The target is a DNA-binding protein from Novosphingobium umbonatum.

Target sequence: MGLPMKQEAALESQNHLMKTEEAGRYLGLSSSLLNKLRLTGGGPVFVRLAGRAIRYRKADLDAWVNASVMASTSAYPESTGAAA

Starting nanobody, numbered sequentially along the chain: QVQLQESGGGLVQAGGSLRLSCTYSGQTSDILLMGWFRQAPGKERETVATIYLSPSSPQYADAVKGRFTISRDNAKDTVYLEMNSLKPEDTAVYYCASLSLGSDGKFTANWGQGTQVTVSS

Folding the sequences together gives this model.
Amino acid sequence: MGLPMKQEAALESQNHLMKTEEAGRYLGLSSSLLNKLRLTGGGPVFVRLAGRAIRYRKADLDAWVNASVMASTSAYPESTGAAA
Amino acid sequence: QVQLQESGGGLVQAGGSLRLSCTYSGQTSDILLMGWFRQAPGKERETVATIYLSPSSPQYADAVKGRFTISRDNAKDTVYLEMNSLKPEDTAVYYCASLSLGSDGKFTANWGQGTQVTVSS
């Protein structure tokens, strides 16, 4: 009975589709806020599966927060905040 | 409002190591992520490493994986960037930044003044 390392589910958790509650725990945010952002816009990219199941990828959550840091106009000493 | 204070920059020979520190204070309960960013002359600012504060989860740019380590010390309200195997292309001003997200769904970023890292060949 083999337990090869490439079937080690813990490492594949990086590709895991997170439910909203899990995504909130990952970001340190409430699931309620993520739900609100999904409705109003401005939240992370999400995936809609079969019917209405909402899922988030780790990479999309990370991209969302990184883009938000880089988009801050008060932070750049240069004139790079054109995309307000 | 979050206040950030960076330290640890300087001149180092290629292959050497430095540790940057960023102490944060103020309205820190809303911080979801801290990070290190860098800007070399004539280039756009780029992400180096970030860490979520709860739970602690680090992310790295490809160019620094295996060489740099971001970490934090909760007791000191400090985030570190351990930089090993430094290359001349790592020469840049390094900025610490924090990201907070309010209940209105709006992000607030705070940036340090930057600390120069110069890697000589």

All structures and effects on binding here are a model's predictions, presumably reasonable guesses, and none was measured.

The first mutant changed the binder's Tyr52 to Pro in CDR2. The tyrosine lay against target Tyr26, Leu27 and Val65 and hydrogen-bonded to Asp62. So here's the deal with this mutant: it was predicted to bind far worse than its parent, the starting design. It could not be placed reliably on the target. Proline lacks both the aromatic ring and the hydroxyl, and may also have distorted the loop.

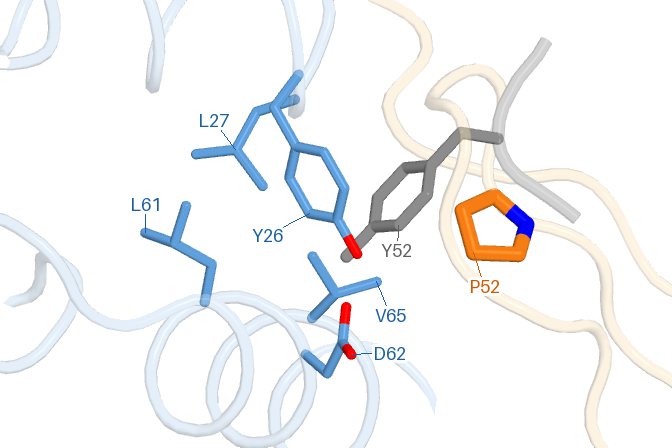
Tyr52 to Pro, with the old side chain in gray, the new one in orange, and target Tyr26, Leu27, Asp62 and Val65 in blue. Dashes in these pictures mark polar contacts in a single prediction; only those that persist from model to model count as bonds in the text.

Next came Tyr52 to Ile, Ser54 to Ala and Gly105 to Glu. Near Tyr52, Ser54 shared a backbone hydrogen bond with target Gly28, while Gly105 in CDR3 grazed target Leu33. The thing to know about this set is that it greatly weakened the predicted interaction. No dependable binding mode emerged, so the contacts could not show which replacement mattered.

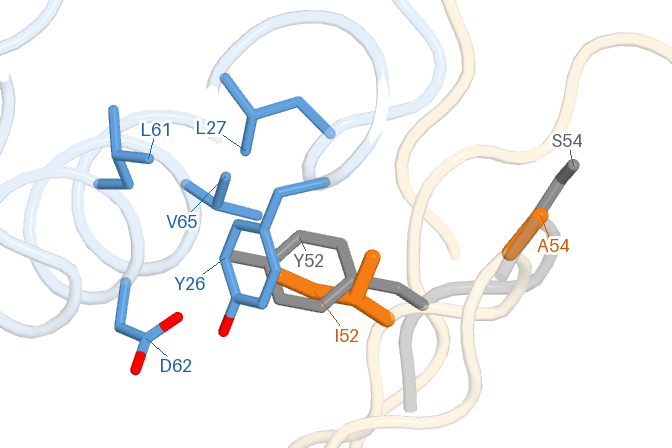
Tyr52 to Ile and Ser54 to Ala, with target Tyr26, Leu27, Asp62 and Val65.

Leu32 to Met, Tyr52 to Asp and Ala109 to Leu followed. Leu32 in CDR1 rested on target Leu29, and Ala109 in CDR3 brushed target Val69 and Ser72. Versus the parent, this mutant was predicted to be much the weaker binder. Its placement was also uncertain, though a carboxylate at position 52 would plausibly repel target Asp62.

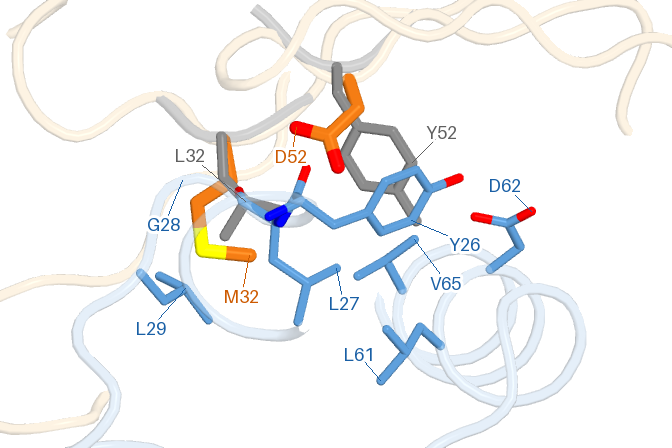
Tyr52 to Asp and Leu32 to Met, laid onto the parent's pose, with target Tyr26, Leu29 and Asp62.

Phe107 to Arg altered a CDR3 residue that sat against target Trp64 and Ser68. Computed affinity roughly matched the parent's, and the parent was retained. Arginine kept both contacts and added a hydrogen bond to Ser68, which suggests that its long aliphatic stem could stand in for the ring.

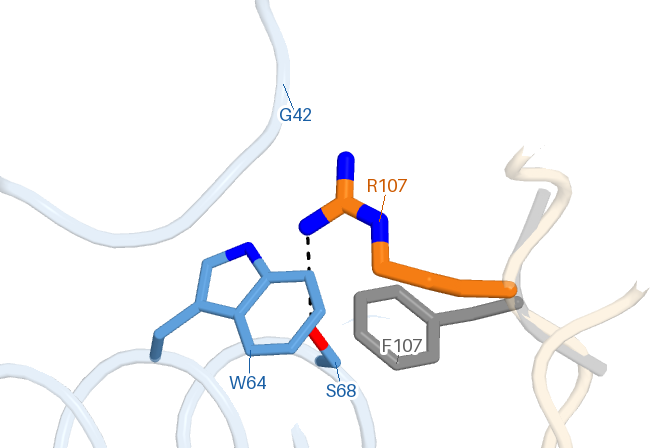
Phe107 to Arg, with target Gly42, Trp64 and Ser68.

Pro55 to Ser replaced a CDR2 residue touching target Tyr26. Here's the deal with this one: it bound better in the prediction and became the parent. Serine still touched Tyr26 and also hydrogen-bonded to its backbone. Binder Ser54 gained a hydrogen bond to the backbone of target Gly28, and binder Ser57 settled against Tyr26. Serine can donate hydrogen bonds where proline cannot, and it probably let the loop fit more closely.

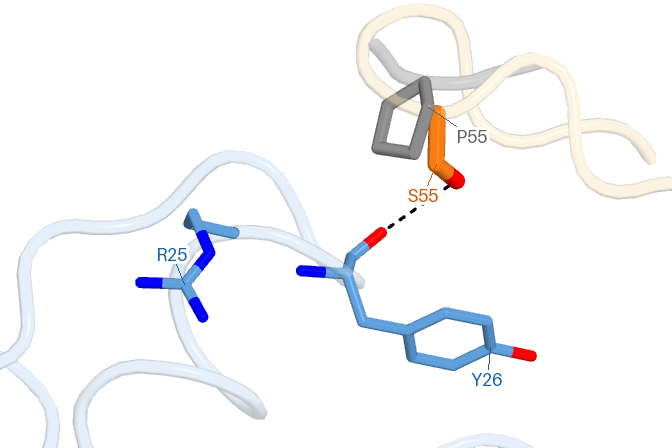
Pro55 to Ser, with target Arg25 and Tyr26.

The next mutant combined Met34 to Val, Ser54 to Phe and Phe107 to Leu. Met34 in CDR1 had no lasting target contact, Ser54 bonded to the backbone of target Arg25 and Gly28, and Phe107 met target Trp64 and Ser68. The thing to know is that these replacements strengthened the modelled interaction, and all three were carried forward. Phe54 traded the hydrogen bonds for packing against the same residues, while Leu107 kept both its partners. No replacement was isolated, so none can take the credit.

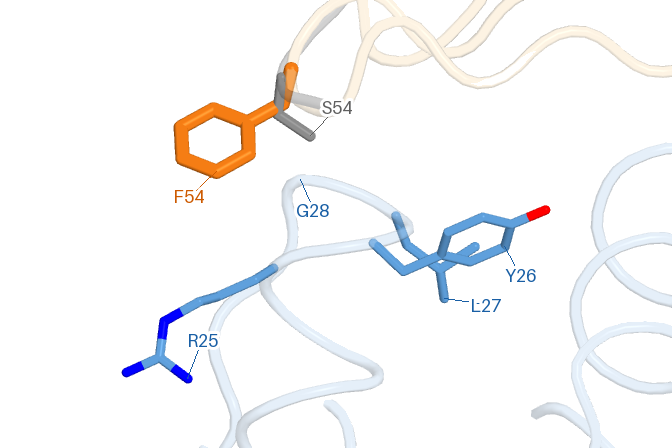
Ser54 to Phe, with target Arg25, Tyr26, Leu27 and Gly28.

Leu32 to Val, Ser55 to Gly and Leu107 to Ile changed the residues facing target Leu29, Tyr26 and the Trp64/Ser68 pair, respectively. Versus the parent, this mutant was expected to be a far weaker binder. Val32 still reached Leu29, but Gly55 lost the hydrogen bond to Tyr26 and Ile107 lost Ser68. Binder Phe54 also left target Arg25. A loosened CDR2 may have contributed, outweighing a new contact between binder Leu101 and target Leu37.

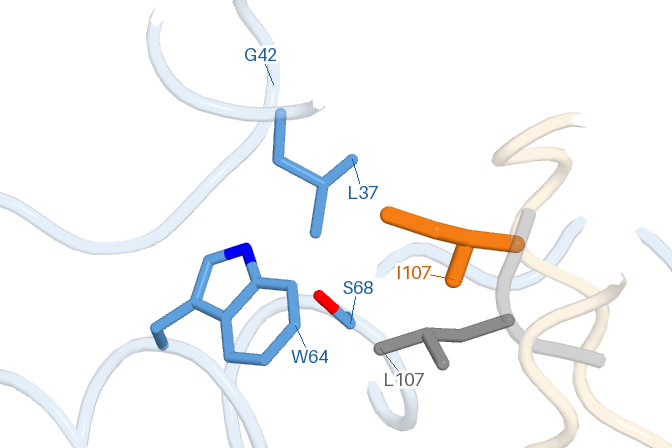
Leu107 to Ile, with target Leu37, Trp64 and Ser68.

Tyr52 to Val was then tried with Leu99 to Phe and Leu101 to Met. In CDR3, Leu99 covered target Val65, Ser68 and Val69, and Leu101 covered target Leu29 and Leu33. Predicted affinity fell sharply relative to the parent. No trustworthy complex was obtained, although losing the tyrosine and crowding the target helix with phenylalanine are both possible causes.

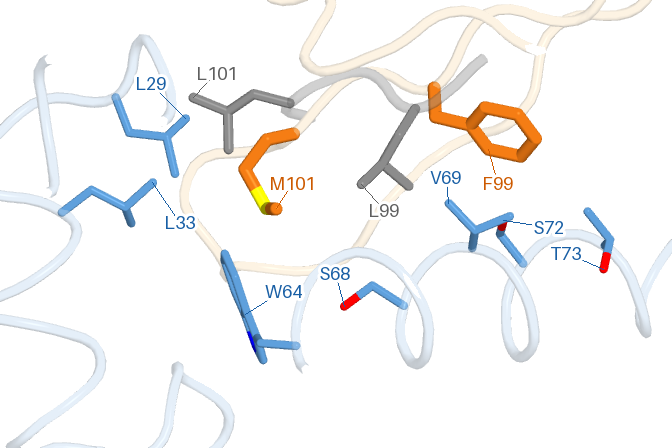
Leu99 to Phe and Leu101 to Met, with target Leu29, Leu33, Ser68 and Val69.

Another mutant carried Tyr52 to Arg, Phe54 to Leu and Leu101 to Gly, at the positions meeting target Asp62 and its neighbors, Arg25/Gly28 and Leu29/Leu33. Here's the deal: it was modelled as binding far worse. Arg52 kept only target Tyr26, Leu54 and Gly101 made only glancing contacts, and binder Ser55 and Ser57 came away from Tyr26. Arginine formed no salt bridge with Asp62, so apparently nothing repaid the lost packing.

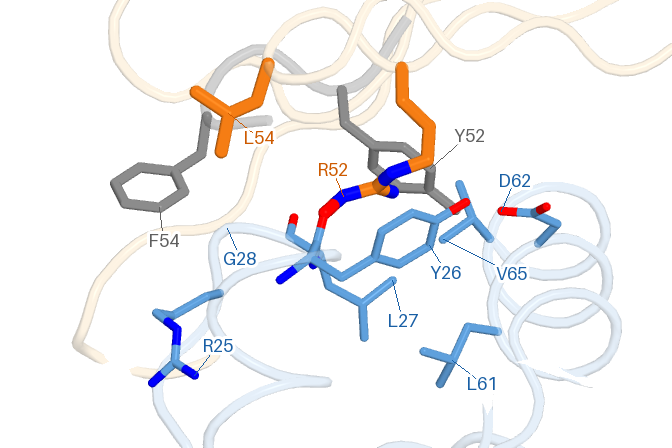
Tyr52 to Arg and Phe54 to Leu, with target Arg25, Tyr26, Gly28 and Asp62.

Leu32 to Ile, Phe54 to Ala and Thr108 to Ser came next. Leu32 touched target Leu29, Phe54 lay over target Arg25 and Gly28, and Thr108 in CDR3 had no consistent partner. What to know about this trio is that it strengthened the predicted interaction, making it the new parent. Ile32 kept Leu29, Ala54 only skimmed the target, and Ser108 still had no partner. The contacts don't explain the gain, but they suggest that the ring at 54 was dispensable.

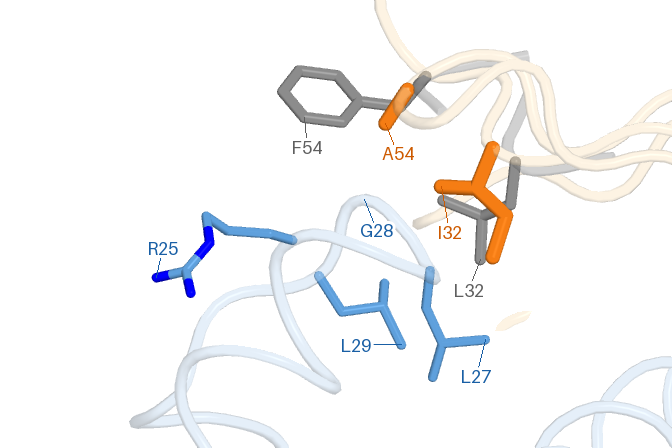
Leu32 to Ile and Phe54 to Ala, with target Arg25, Leu27, Gly28 and Leu29.

Leu99 to Ile reshaped the side chain lying on target Val65, Ser68 and Val69. Versus the parent, this was the weaker binder in the prediction. Ile99 held both valines but lost Ser68. Binder Ile32 gained target Val65, while binder Gln59 lost its hydrogen bond to target Tyr26 and binder Ala109 lost Val69. Branching nearer the backbone probably suited this helix face less well, despite the similar hydrophobicity.

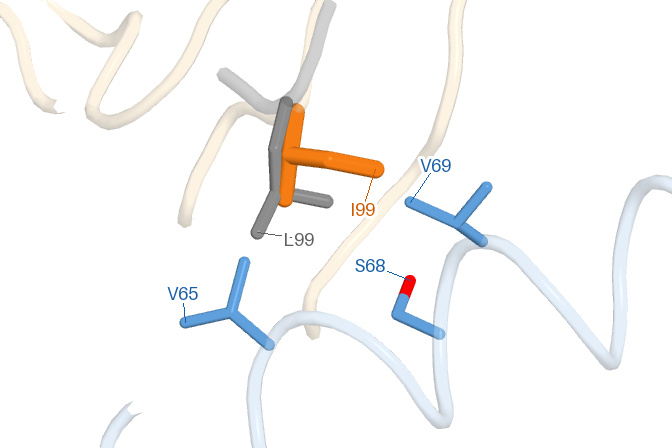
Leu99 to Ile, with target Val65, Ser68 and Val69.

Ile32 to Val, Tyr52 to Ile and Ser56 to Gly were tried together. Ile32 touched target Leu29, Tyr52 spanned target Tyr26, Leu27, Asp62 and Val65, and Ser56 in CDR2 had no stable contact. Computed affinity dropped far below the parent's. Val32 kept Leu29, but Ile52 reached only Tyr26 and Leu27. Binder Gln59 moved its hydrogen bond from Tyr26 to Asp62, and binder Ser57 bonded to target Tyr26 and Lys58. These new bonds apparently could not make up the loss.

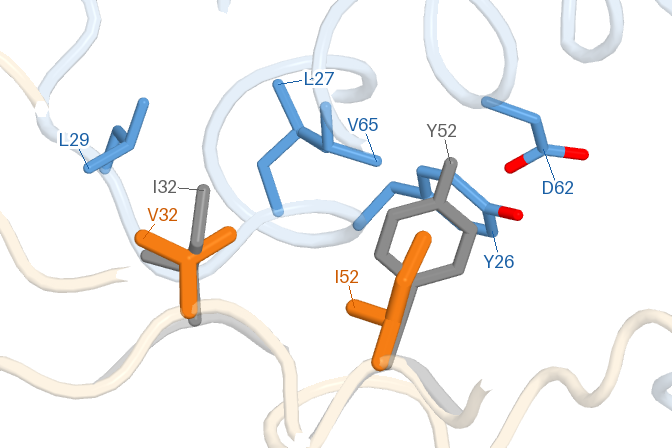
Tyr52 to Ile and Ile32 to Val, with the parent laid onto the new pose, beside target Tyr26, Leu27, Leu29 and Asp62.

The binder's Leu33 to Trp, in CDR1, was combined with Tyr52 to His and Ala109 to Gly. Leu33 shared target Val65 with Tyr52, and Ala109 rested on target Val69. The deal with this mutant is that it was predicted to bind far worse. Its position on the target was unresolved, leaving the cause open, though histidine would be too short to mimic the tyrosine hydroxyl.

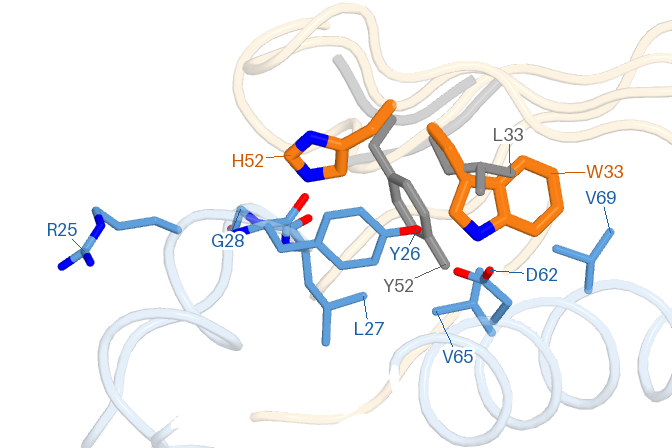
Tyr52 to His and Leu33 to Trp, laid onto the parent's pose, with target Tyr26, Asp62, Val65 and Val69.

Ile32 to Trp, Tyr52 to Lys and Ala97 to Ile changed the partners of target Leu29 and Asp62, plus a CDR3 residue just within reach of target Val69. The thing to know here is that the modelled interaction weakened. The binder shifted, with Trp32 contacting target Leu29, Trp64, Val65 and Ser68 and bonding to the Leu27 backbone, while Lys52 touched only Leu27. Binder Leu33 left Val65, and framework Phe37 traded target Val69 and Met70 for Thr73. The new contacts seem to have come at the expense of the original hydrophobic fit.

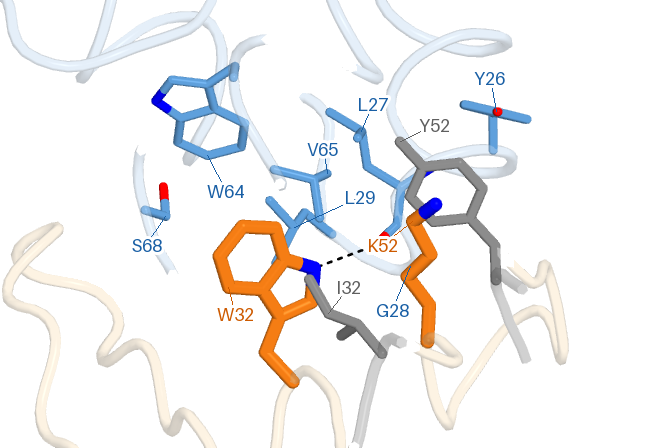
Ile32 to Trp and Tyr52 to Lys, with target Leu27, Leu29, Trp64, Val65 and Ser68.

Tyr52 to Ile was then made alone, replacing the ring between target Tyr26, Leu27, Asp62 and Val65. Versus the parent, it was predicted to be the weaker binder. Isoleucine kept the three hydrophobic partners but lost Asp62, and binder Gln59 again switched from Tyr26 to Asp62. Binder Ser57 and Asp104 gained hydrogen bonds to target Tyr26 and Lys36, respectively, while binder Ala109 lost target Val69. Hydrophobic bulk likely does only part of the tyrosine's job.

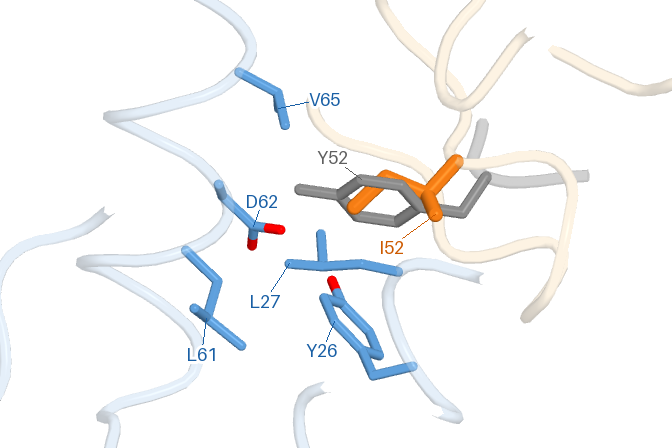
Tyr52 to Ile, with target Tyr26, Leu27, Leu61, Asp62 and Val65.

Tyr52 to Ser, Ser57 to Val and Gln59 to His changed three CDR2 residues around target Tyr26, with Tyr52 and Gln59 also touching target Asp62. Expected affinity decreased greatly relative to the parent. The binder moved, putting Ser52 and Val57 against target Gly28, and His59 touched Tyr26 without a hydrogen bond. Binder Ser55 lost Tyr26 and binder Phe37 lost target Met70, suggesting that this CDR2 cluster helped orient the whole nanobody.

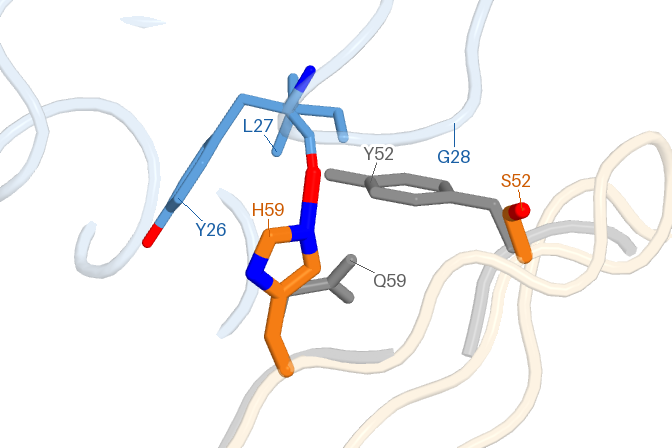
Tyr52 to Ser and Gln59 to His, with the parent laid onto the new pose, beside target Tyr26, Leu27 and Gly28.

Ile32 to Asn, Ser57 to Gly and Leu99 to Met altered contacts with target Leu29, Tyr26 and the Val65/Ser68/Val69 patch, respectively. Here's the deal with this set: it bound far worse in the prediction. Asn32 exchanged Leu29 for a hydrogen bond to the backbone of target Gly28, Gly57 lost hold of Tyr26, and Met99 lost Val65. Each replacement gave up some packing, and the losses may have added up.

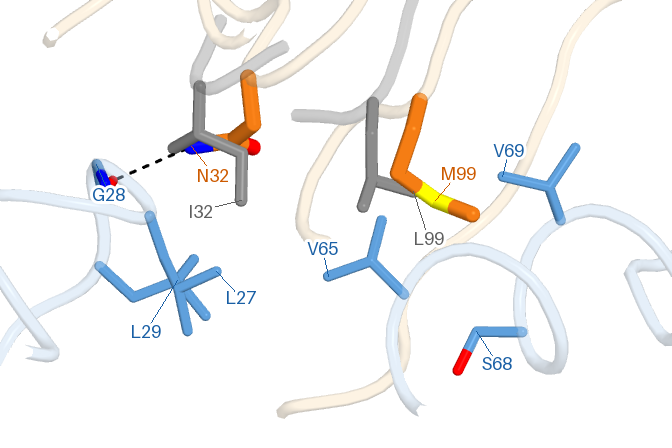
Leu99 to Met and Ile32 to Asn, with target Gly28, Leu29, Val65, Ser68 and Val69.

The best design overall carried Leu32 to Ile, Met34 to Val, Ser54 to Ala, Pro55 to Ser, Phe107 to Leu and Thr108 to Ser. It was predicted to bind far better than the starting nanobody, with a confidently modelled interface.

Final sequence: QVQLQESGGGLVQAGGSLRLSCTYSGQTSDIILVGWFRQAPGKERETVATIYLASSSPQYADAVKGRFTISRDNAKDTVYLEMNSLKPEDTAVYYCASLSLGSDGKLSANWGQGTQVTVSS

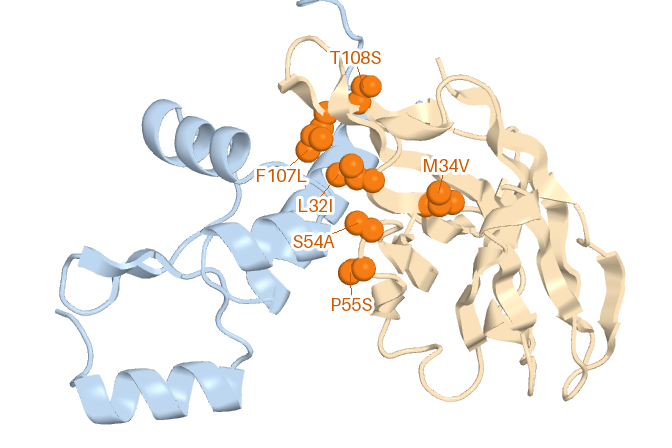
The whole final complex, with the target in pale blue, the binder in pale orange, and side chains that differ from the start as orange spheres.

For this target, the predictions favor a binder with tyrosine at 52, packing against target Tyr26, Leu27 and Val65 while hydrogen-bonding to Asp62. They favor binder Ser55, Ser57 and Gln59 around target Tyr26, with Ser55 the only improvement isolated on its own. Elsewhere they favor aliphatic side chains: binder Ile32 and Leu101 at target Leu29, binder Leu33 and Leu99 at target Val65, and binder Leu107 at target Trp64. Framework Phe37, Arg45 and Trp111 cover the target's Val69/Met70 patch. Binder positions 54 and 107 appear to allow some variety.

The predictions argue most against replacing the binder's Tyr52, since every mutant lacking it fared worse. They also disfavor isoleucine at 99, and combinations that put glycine at contact positions or trade established packing for new hydrogen bonds.